Design review of a minibinder against a DUF4259 domain-containing protein

The target was a DUF4259 domain-containing protein from Bacillota.

Target sequence: MGCWGITAFESDTGLDTVDFIRSKLPENGMLELEKIIEEMRQKEWCVPEVTDLASHTGPMALAEMIVKFQDEDISDMDYDGEWAANQNKFSKVKSFTVTGESVQWLRNYLAHALGCIKEEAELAANSDRKWGGWFEEEDWNGWQEHMSMLISRMDSILMSQEDDLIPSKEQTSGPVMGEIS

Starting binder sequence: SKLSLLFMVVLGKGEEFLFKVRDEDTGEVKTYNIKREEIDSYPDDLRELVKKNVEAWDKFRASN

Predicted structure:
Amino acid sequence: MGCWGITAFESDTGLDTVDFIRSKLPENGMLELEKIIEEMRQKEWCVPEVTDLASHTGPMALAEMIVKFQDEDISDMDYDGEWAANQNKFSKVKSFTVTGESVQWLRNYLAHALGCIKEEAELAANSDRKWGGWFEEEDWNGWQEHMSMLISRMDSILMSQEDDLIPSKEQTSGPVMGEIS
Amino acid sequence: SKLSLLFMVVLGKGEEFLFKVRDEDTGEVKTYNIKREEIDSYPDDLRELVKKNVEAWDKFRASN
Repeated sequence: MGCWGITAFESDTGLDTVDFIRSKLPENGMLELEKIIEEMRQKEWCVPEVTDLASHTGPMALAEMIVKFQDEDISDMDYDGEWAANQNKFSKVKSFTVTGESVQWLRNYLAHALGCIKEEAELAANSDRKWGGWFEEEDWNGWQEHMSMLISRMDSILMSQEDDLIPSKEQTSGPVMGEIS
Repeated sequence: SKLSLLFMVVLGKGEEFLFKVRDEDTGEVKTYNIKREEIDSYPDDLRELVKKNVEAWDKFRASN
């Protein structure tokens, strides 16, 4: 379907996904992603099977949005500023909440889809067939790097559960040290 | 100082949270891994931000 770049915002389905999410933006700016993700996962147009040779730009758009909020780089998300109503602008989002389970699902989805597409590209090359994907052949390497970056960013969120990322939170040794506070 | 939440990840079915917080006076961004049982141990401004958002999550969960 229509893709004109390597990002989800450069695709018809990616922009349709952005519009879907926009329709769910809260008036108070506290975005609860969990229910939106649940709805997306039940819509084949947005979240196809990972083995489909689809662009998978719906889940990509969700991941890109999460990354953009993490990086505070959301200015291009309101690309139609005059068209969007005040309550349909990402700039009005003050914070968002997601669960580790949903981030894990998204990460696994992207990784699996990337693997399936790479396998299909290898099969086509080994069979002297042209890869008939949804982006220009010249964008193939850039797209793979973009997908890998998104996967890595989801992994970074998940790794926070196992690593202490609280610089101001003191970690105390267990009682094995025998100290009494 | 004035703190704002950039995002929150709910962990362990709501027993632990990852908070990414911006200090609006300095522009500094810090990430905190906060256990529900430890919320009251934080300085006043961070504690109030965390309590507000955890309560909002609890309400959301109770409705869904």

Nothing was measured at the bench, and all structures and effects on binding described here are computed predictions.

The first variant was T31D, in the binder's third strand, where threonine only grazed target L165, I166 and P167. It yielded a binder predicted to grip the target about as firmly as the starting design, and was not kept. The aspartate lay lightly against target Q171 in a shifted pose, while binder K20 and Y42 lost their contacts with target Q70 and K169, respectively. Those peripheral contacts may have contributed little.

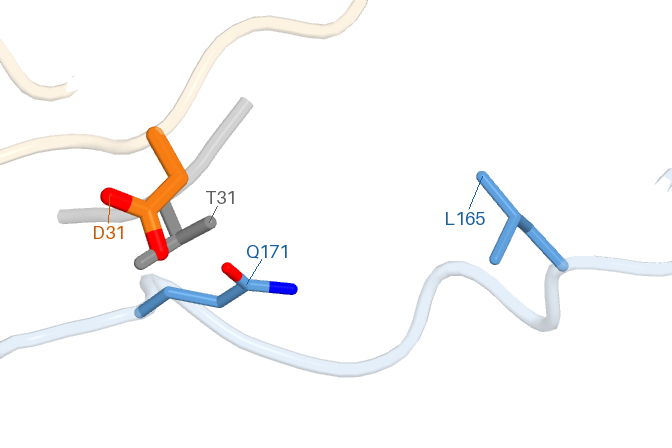
T31D is shown with target L165 and Q171, with the old side chain in gray, the new one in orange and target residues in blue. Each close-up shows one of several predicted models, with close polar atoms joined by dashes; a bond that most other predictions lack is treated as absent in the text.

F60Y added a hydroxyl to a ring in the binder's helix that rested against target E32, E34 and K35. This variant probably bound about as strongly as the starting design, and F60 stayed. The tyrosine retained only K35, while binder T31 gained contact with target L165 and a backbone hydrogen bond to I166. The gains and losses may have balanced.

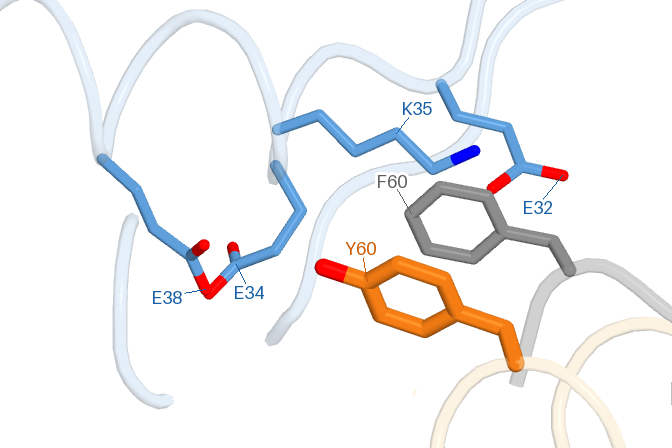
F60Y is shown with target E32, E34, K35 and E38.

M8V changed the binder's first strand, where methionine lay against target T97 and formed backbone hydrogen bonds with F96 and V98. Predicted recognition of the target was essentially intact, and the mutation was not adopted. Valine preserved these interactions, as suits a residue that favors strands. New contacts from binder F7, K52 and N53 to target I66, M30 and S95, respectively, brought no evident benefit.

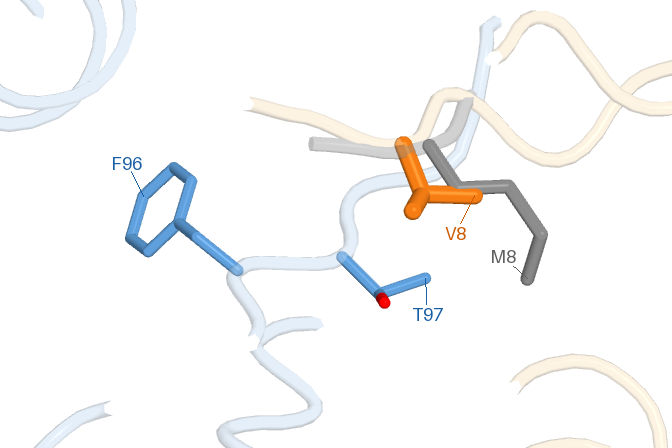
M8V is shown with target F96 and T97.

V10M lengthened a first-strand side chain that touched target T99, at a position whose backbone paired with target V98 and G100. Following this mutation, predicted binding was reduced relative to the starting design, so valine remained. The variant could not be placed reliably on the target, leaving its contacts unknown. A compact, branched residue may support this stretch of strand better.

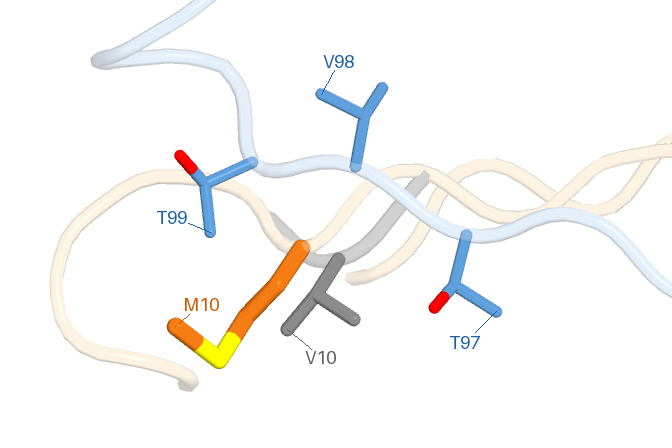
V10M is shown with target T97, V98 and T99.

F7M replaced a first-strand ring that sat against target Q70 and F96. Predicted binding moved sharply upward, and this variant became the best design so far. Methionine kept the F96 contact but not the one with Q70, and binder L6 and Y42 came away from target E72 and K169, respectively. A flexible hydrophobic chain may have fitted beside the target's strand more easily than a rigid ring.

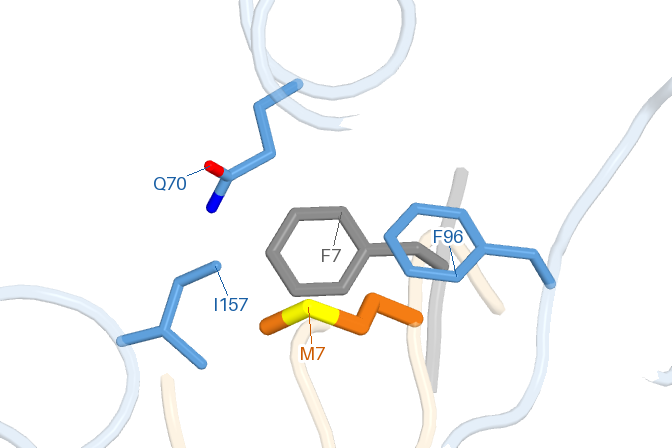
F7M is shown with target Q70, F96 and I157.

With F7M carried forward, W57N removed a large ring from the binder's helix that had covered target E34, T97 and T99. My read was probably no real difference in predicted affinity, and W57 was retained. The pose shifted, and asparagine only brushed target E32 and T97. The tryptophan's packing therefore appeared dispensable.

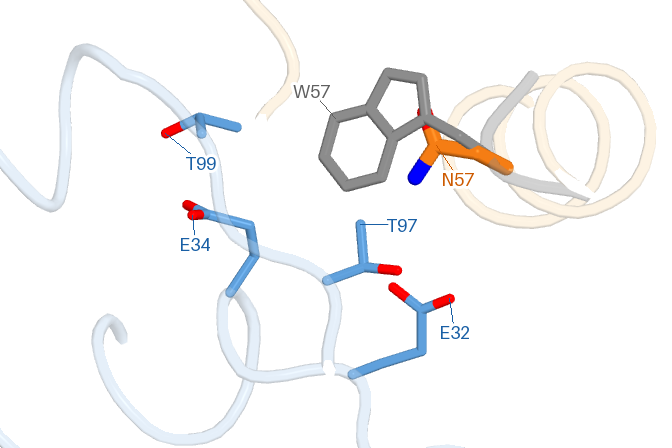
W57N is shown with target E32, E34, T97 and T99.

E38P altered a binder loop residue that had no consistent contact with the target. The resulting binder was predicted to grip far less firmly than the best design so far and was dropped. Proline made no lasting contact either, although in the shifted pose binder V9 reached target I157 and binder Y32 reached target L165. The contacts did not explain the loss, but proline may have constrained the loop unfavorably.

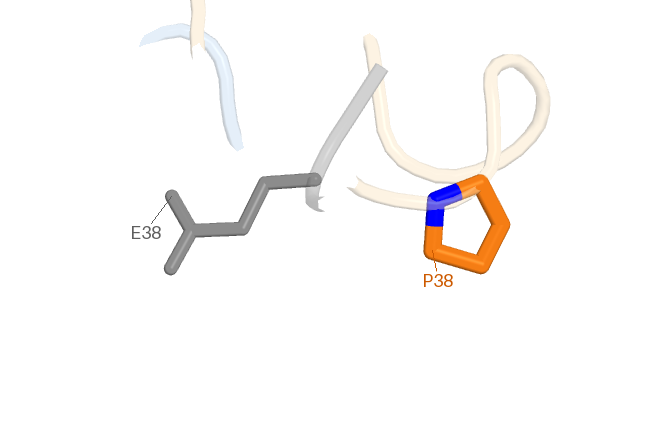
E38P is shown with the old binder laid onto the new pose and no target residue close enough to draw.

L5F put a ring near the start of the first strand, where leucine touched target S95. This variant probably bound much less strongly than the F7M design and was set aside. Phenylalanine reached both S95 and F96 of the target, and other contacts appeared, but the binder moved and its L6 lost a backbone hydrogen bond to F96. The added bulk may have disturbed strand pairing.

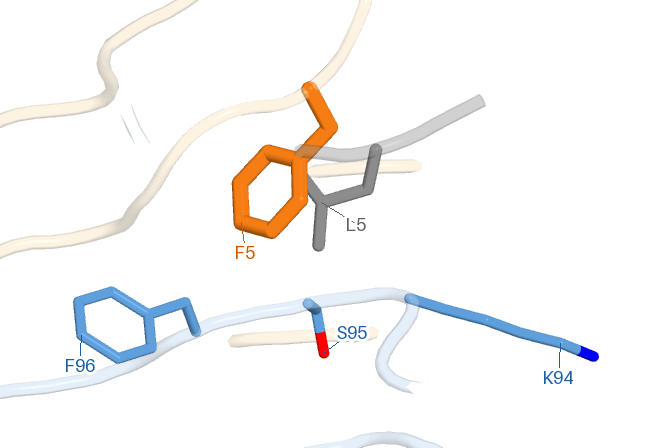
L5F is shown with target K94, S95 and F96.

K30R exchanged one positive residue for another in the third strand, where lysine had no persistent target contact. Predicted recognition of the target was better, making F7M/K30R the best design so far. The pose shifted, and arginine made glancing contact with target D163 and I166. Attraction to this acidic loop may have helped, although no salt bridge was evident.

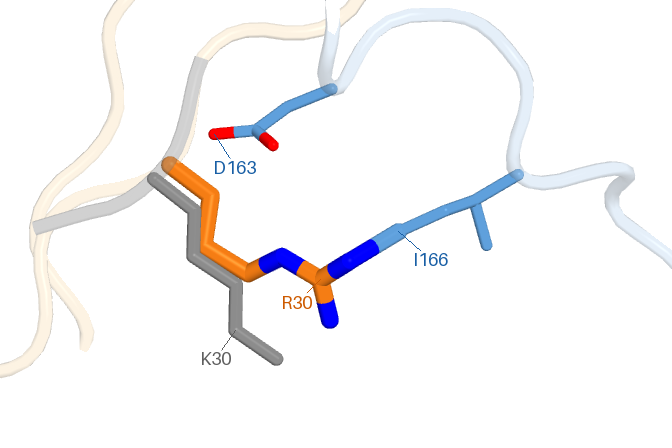
K30R is shown with target D163 and I166.

On that background, V10Y replaced the valine that lay against target T99 and paired with the backbone of V98 and G100. Following the mutation, computed binding was greatly reduced, and valine stayed. Tyrosine kept the same interactions, and the backbone of binder T31 gained a hydrogen bond to target D163, so the contacts offered no explanation. Together with V10M, the result suggested a preference for a small, branched side chain.

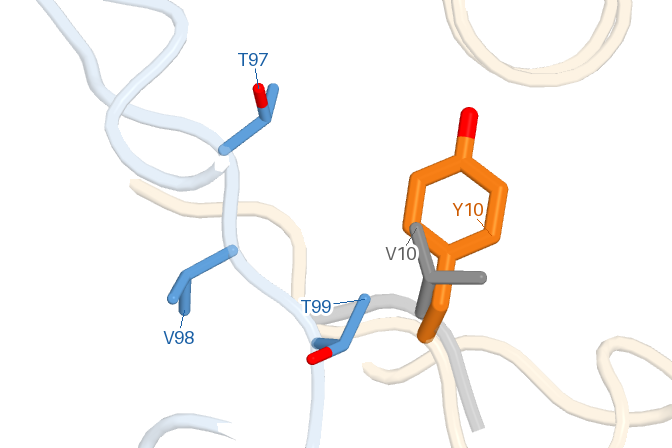
V10Y is shown with target T97, V98 and T99.

Y42A trimmed a binder loop residue that leaned on target S168. Predicted binding moved in neither direction to any real extent, and the best design so far was unchanged. The pose shifted and alanine had no stable partner on the target, suggesting that the ring had contributed little.

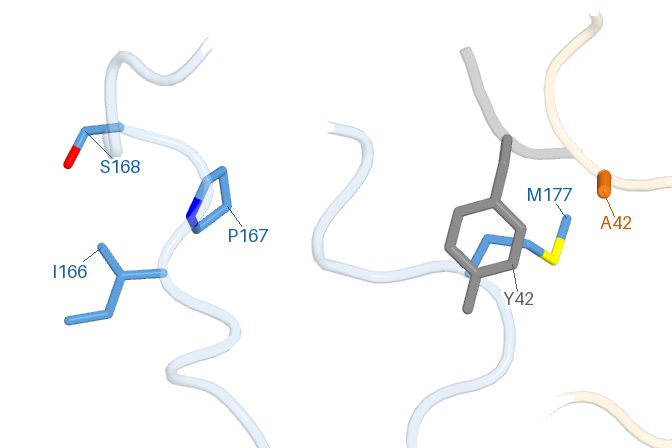
Y42A is shown with target I166, P167, S168 and M177.

M7F restored the original ring where methionine now touched target F96 and I157. My read was probably a large loss in predicted affinity, so M7 was kept. Phenylalanine contacted target I66, Q70, F96, V98 and I157, but the pose shifted and the backbone hydrogen bond from binder L6 to target F96 disappeared. As with L5F, broader side-chain contact may have come at the expense of strand pairing.

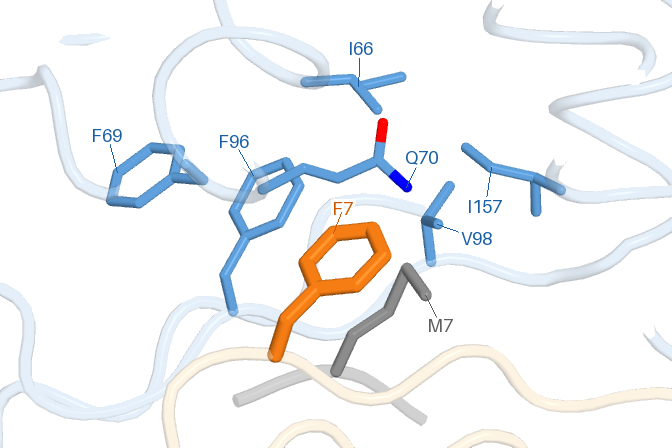
M7F is shown with target I66, F69, Q70, F96, V98 and I157.

M8V was tried again, now on F7M/K30R, where methionine still touched target T97 and paired with F96 and V98. It yielded a binder expected to grip far less firmly and was discarded. Valine kept those interactions in a shifted pose, and binder L18 reached target Q161, so the contacts did not account for the drop. Since M8V had been neutral in the starting design, its effect apparently depended on the background, perhaps on the neighboring M7.

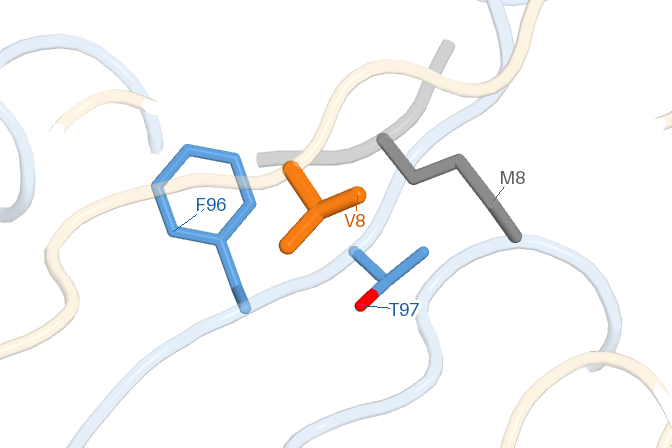
M8V is shown with target F96 and T97.

L6W enlarged the first-strand residue whose backbone was hydrogen bonded to target F96. This variant probably bound much less strongly than the best design so far and was not carried forward. Tryptophan kept that bond, pressed against target F69 and E72, and formed a hydrogen bond to the F69 backbone. Accommodating the ring may have pushed the binder into a less favorable pose.

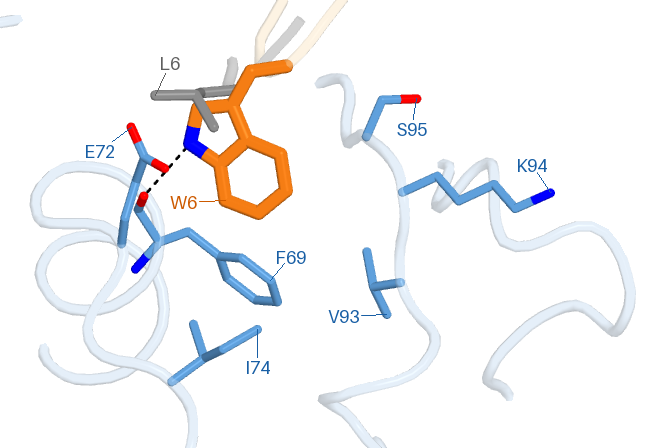
L6W is shown with target F69, E72, I74, V93, K94 and S95.

L6Y placed a different ring at the same position, where leucine paired with the backbone of target F96. Predicted recognition of the target was poorer than with leucine, which was retained. Tyrosine preserved the pairing, touched target F69 and formed hydrogen bonds to the backbones of F69 and Q70, while binder R30 gained a salt bridge with target D164. The pose again shifted, suggesting that a ring here cost more in fit than its new bonds returned.

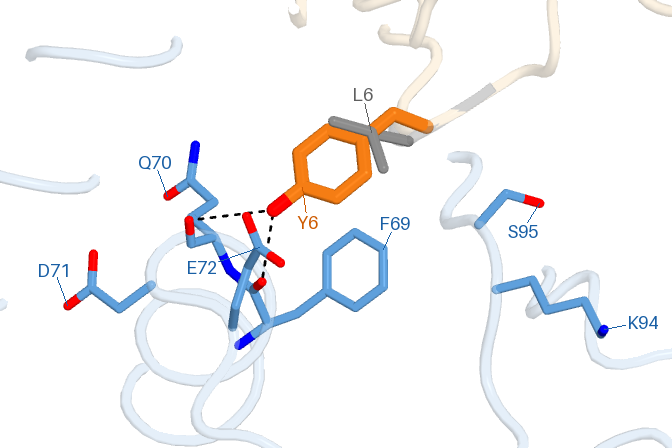
L6Y is shown with target F69, Q70, D71, E72, K94 and S95.

The best design overall was F7M/K30R, which had a confidently modelled interface and was predicted to bind far better than the starting design.

Final binder sequence: SKLSLLMMVVLGKGEEFLFKVRDEDTGEVRTYNIKREEIDSYPDDLRELVKKNVEAWDKFRASN

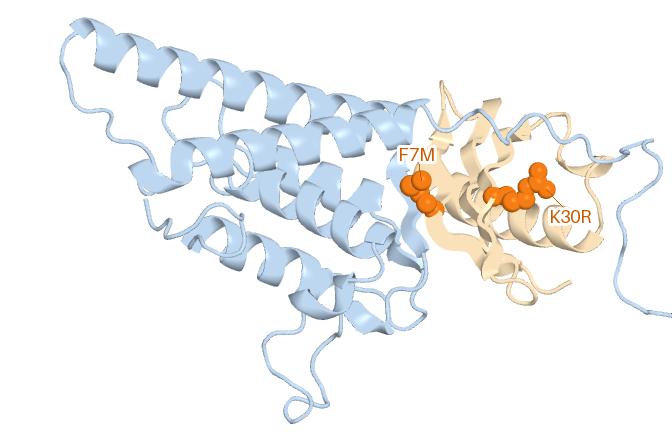
The final complex is shown with the target in pale blue, the binder in pale orange and the side chains changed by F7M/K30R as orange spheres.

The predictions favored a binder whose first strand paired with the target's strand, through backbone hydrogen bonds from binder positions 6, 8 and 10 to target F96, V98 and G100. That binder strand did best with nonaromatic hydrophobic side chains: leucine at 5 and 6, a flexible methionine at 7 against target F96 and I157, methionine at 8 over target T97, and a compact valine at 10 beside target T99. Arginine was preferred to lysine at binder position 30, near target D163. Binder R22 formed a salt bridge with target E72 but was never varied, while binder positions 31, 42, 57 and 60 each tolerated the one substitution tried.

The predictions argued against aromatic rings at binder positions 5, 6, 7 and 10, methionine at 10, proline at 38, and valine at 8 once F7M/K30R was present. Extra contacts were a poor guide on this target, where an undisturbed fit along the paired strands appeared to matter more.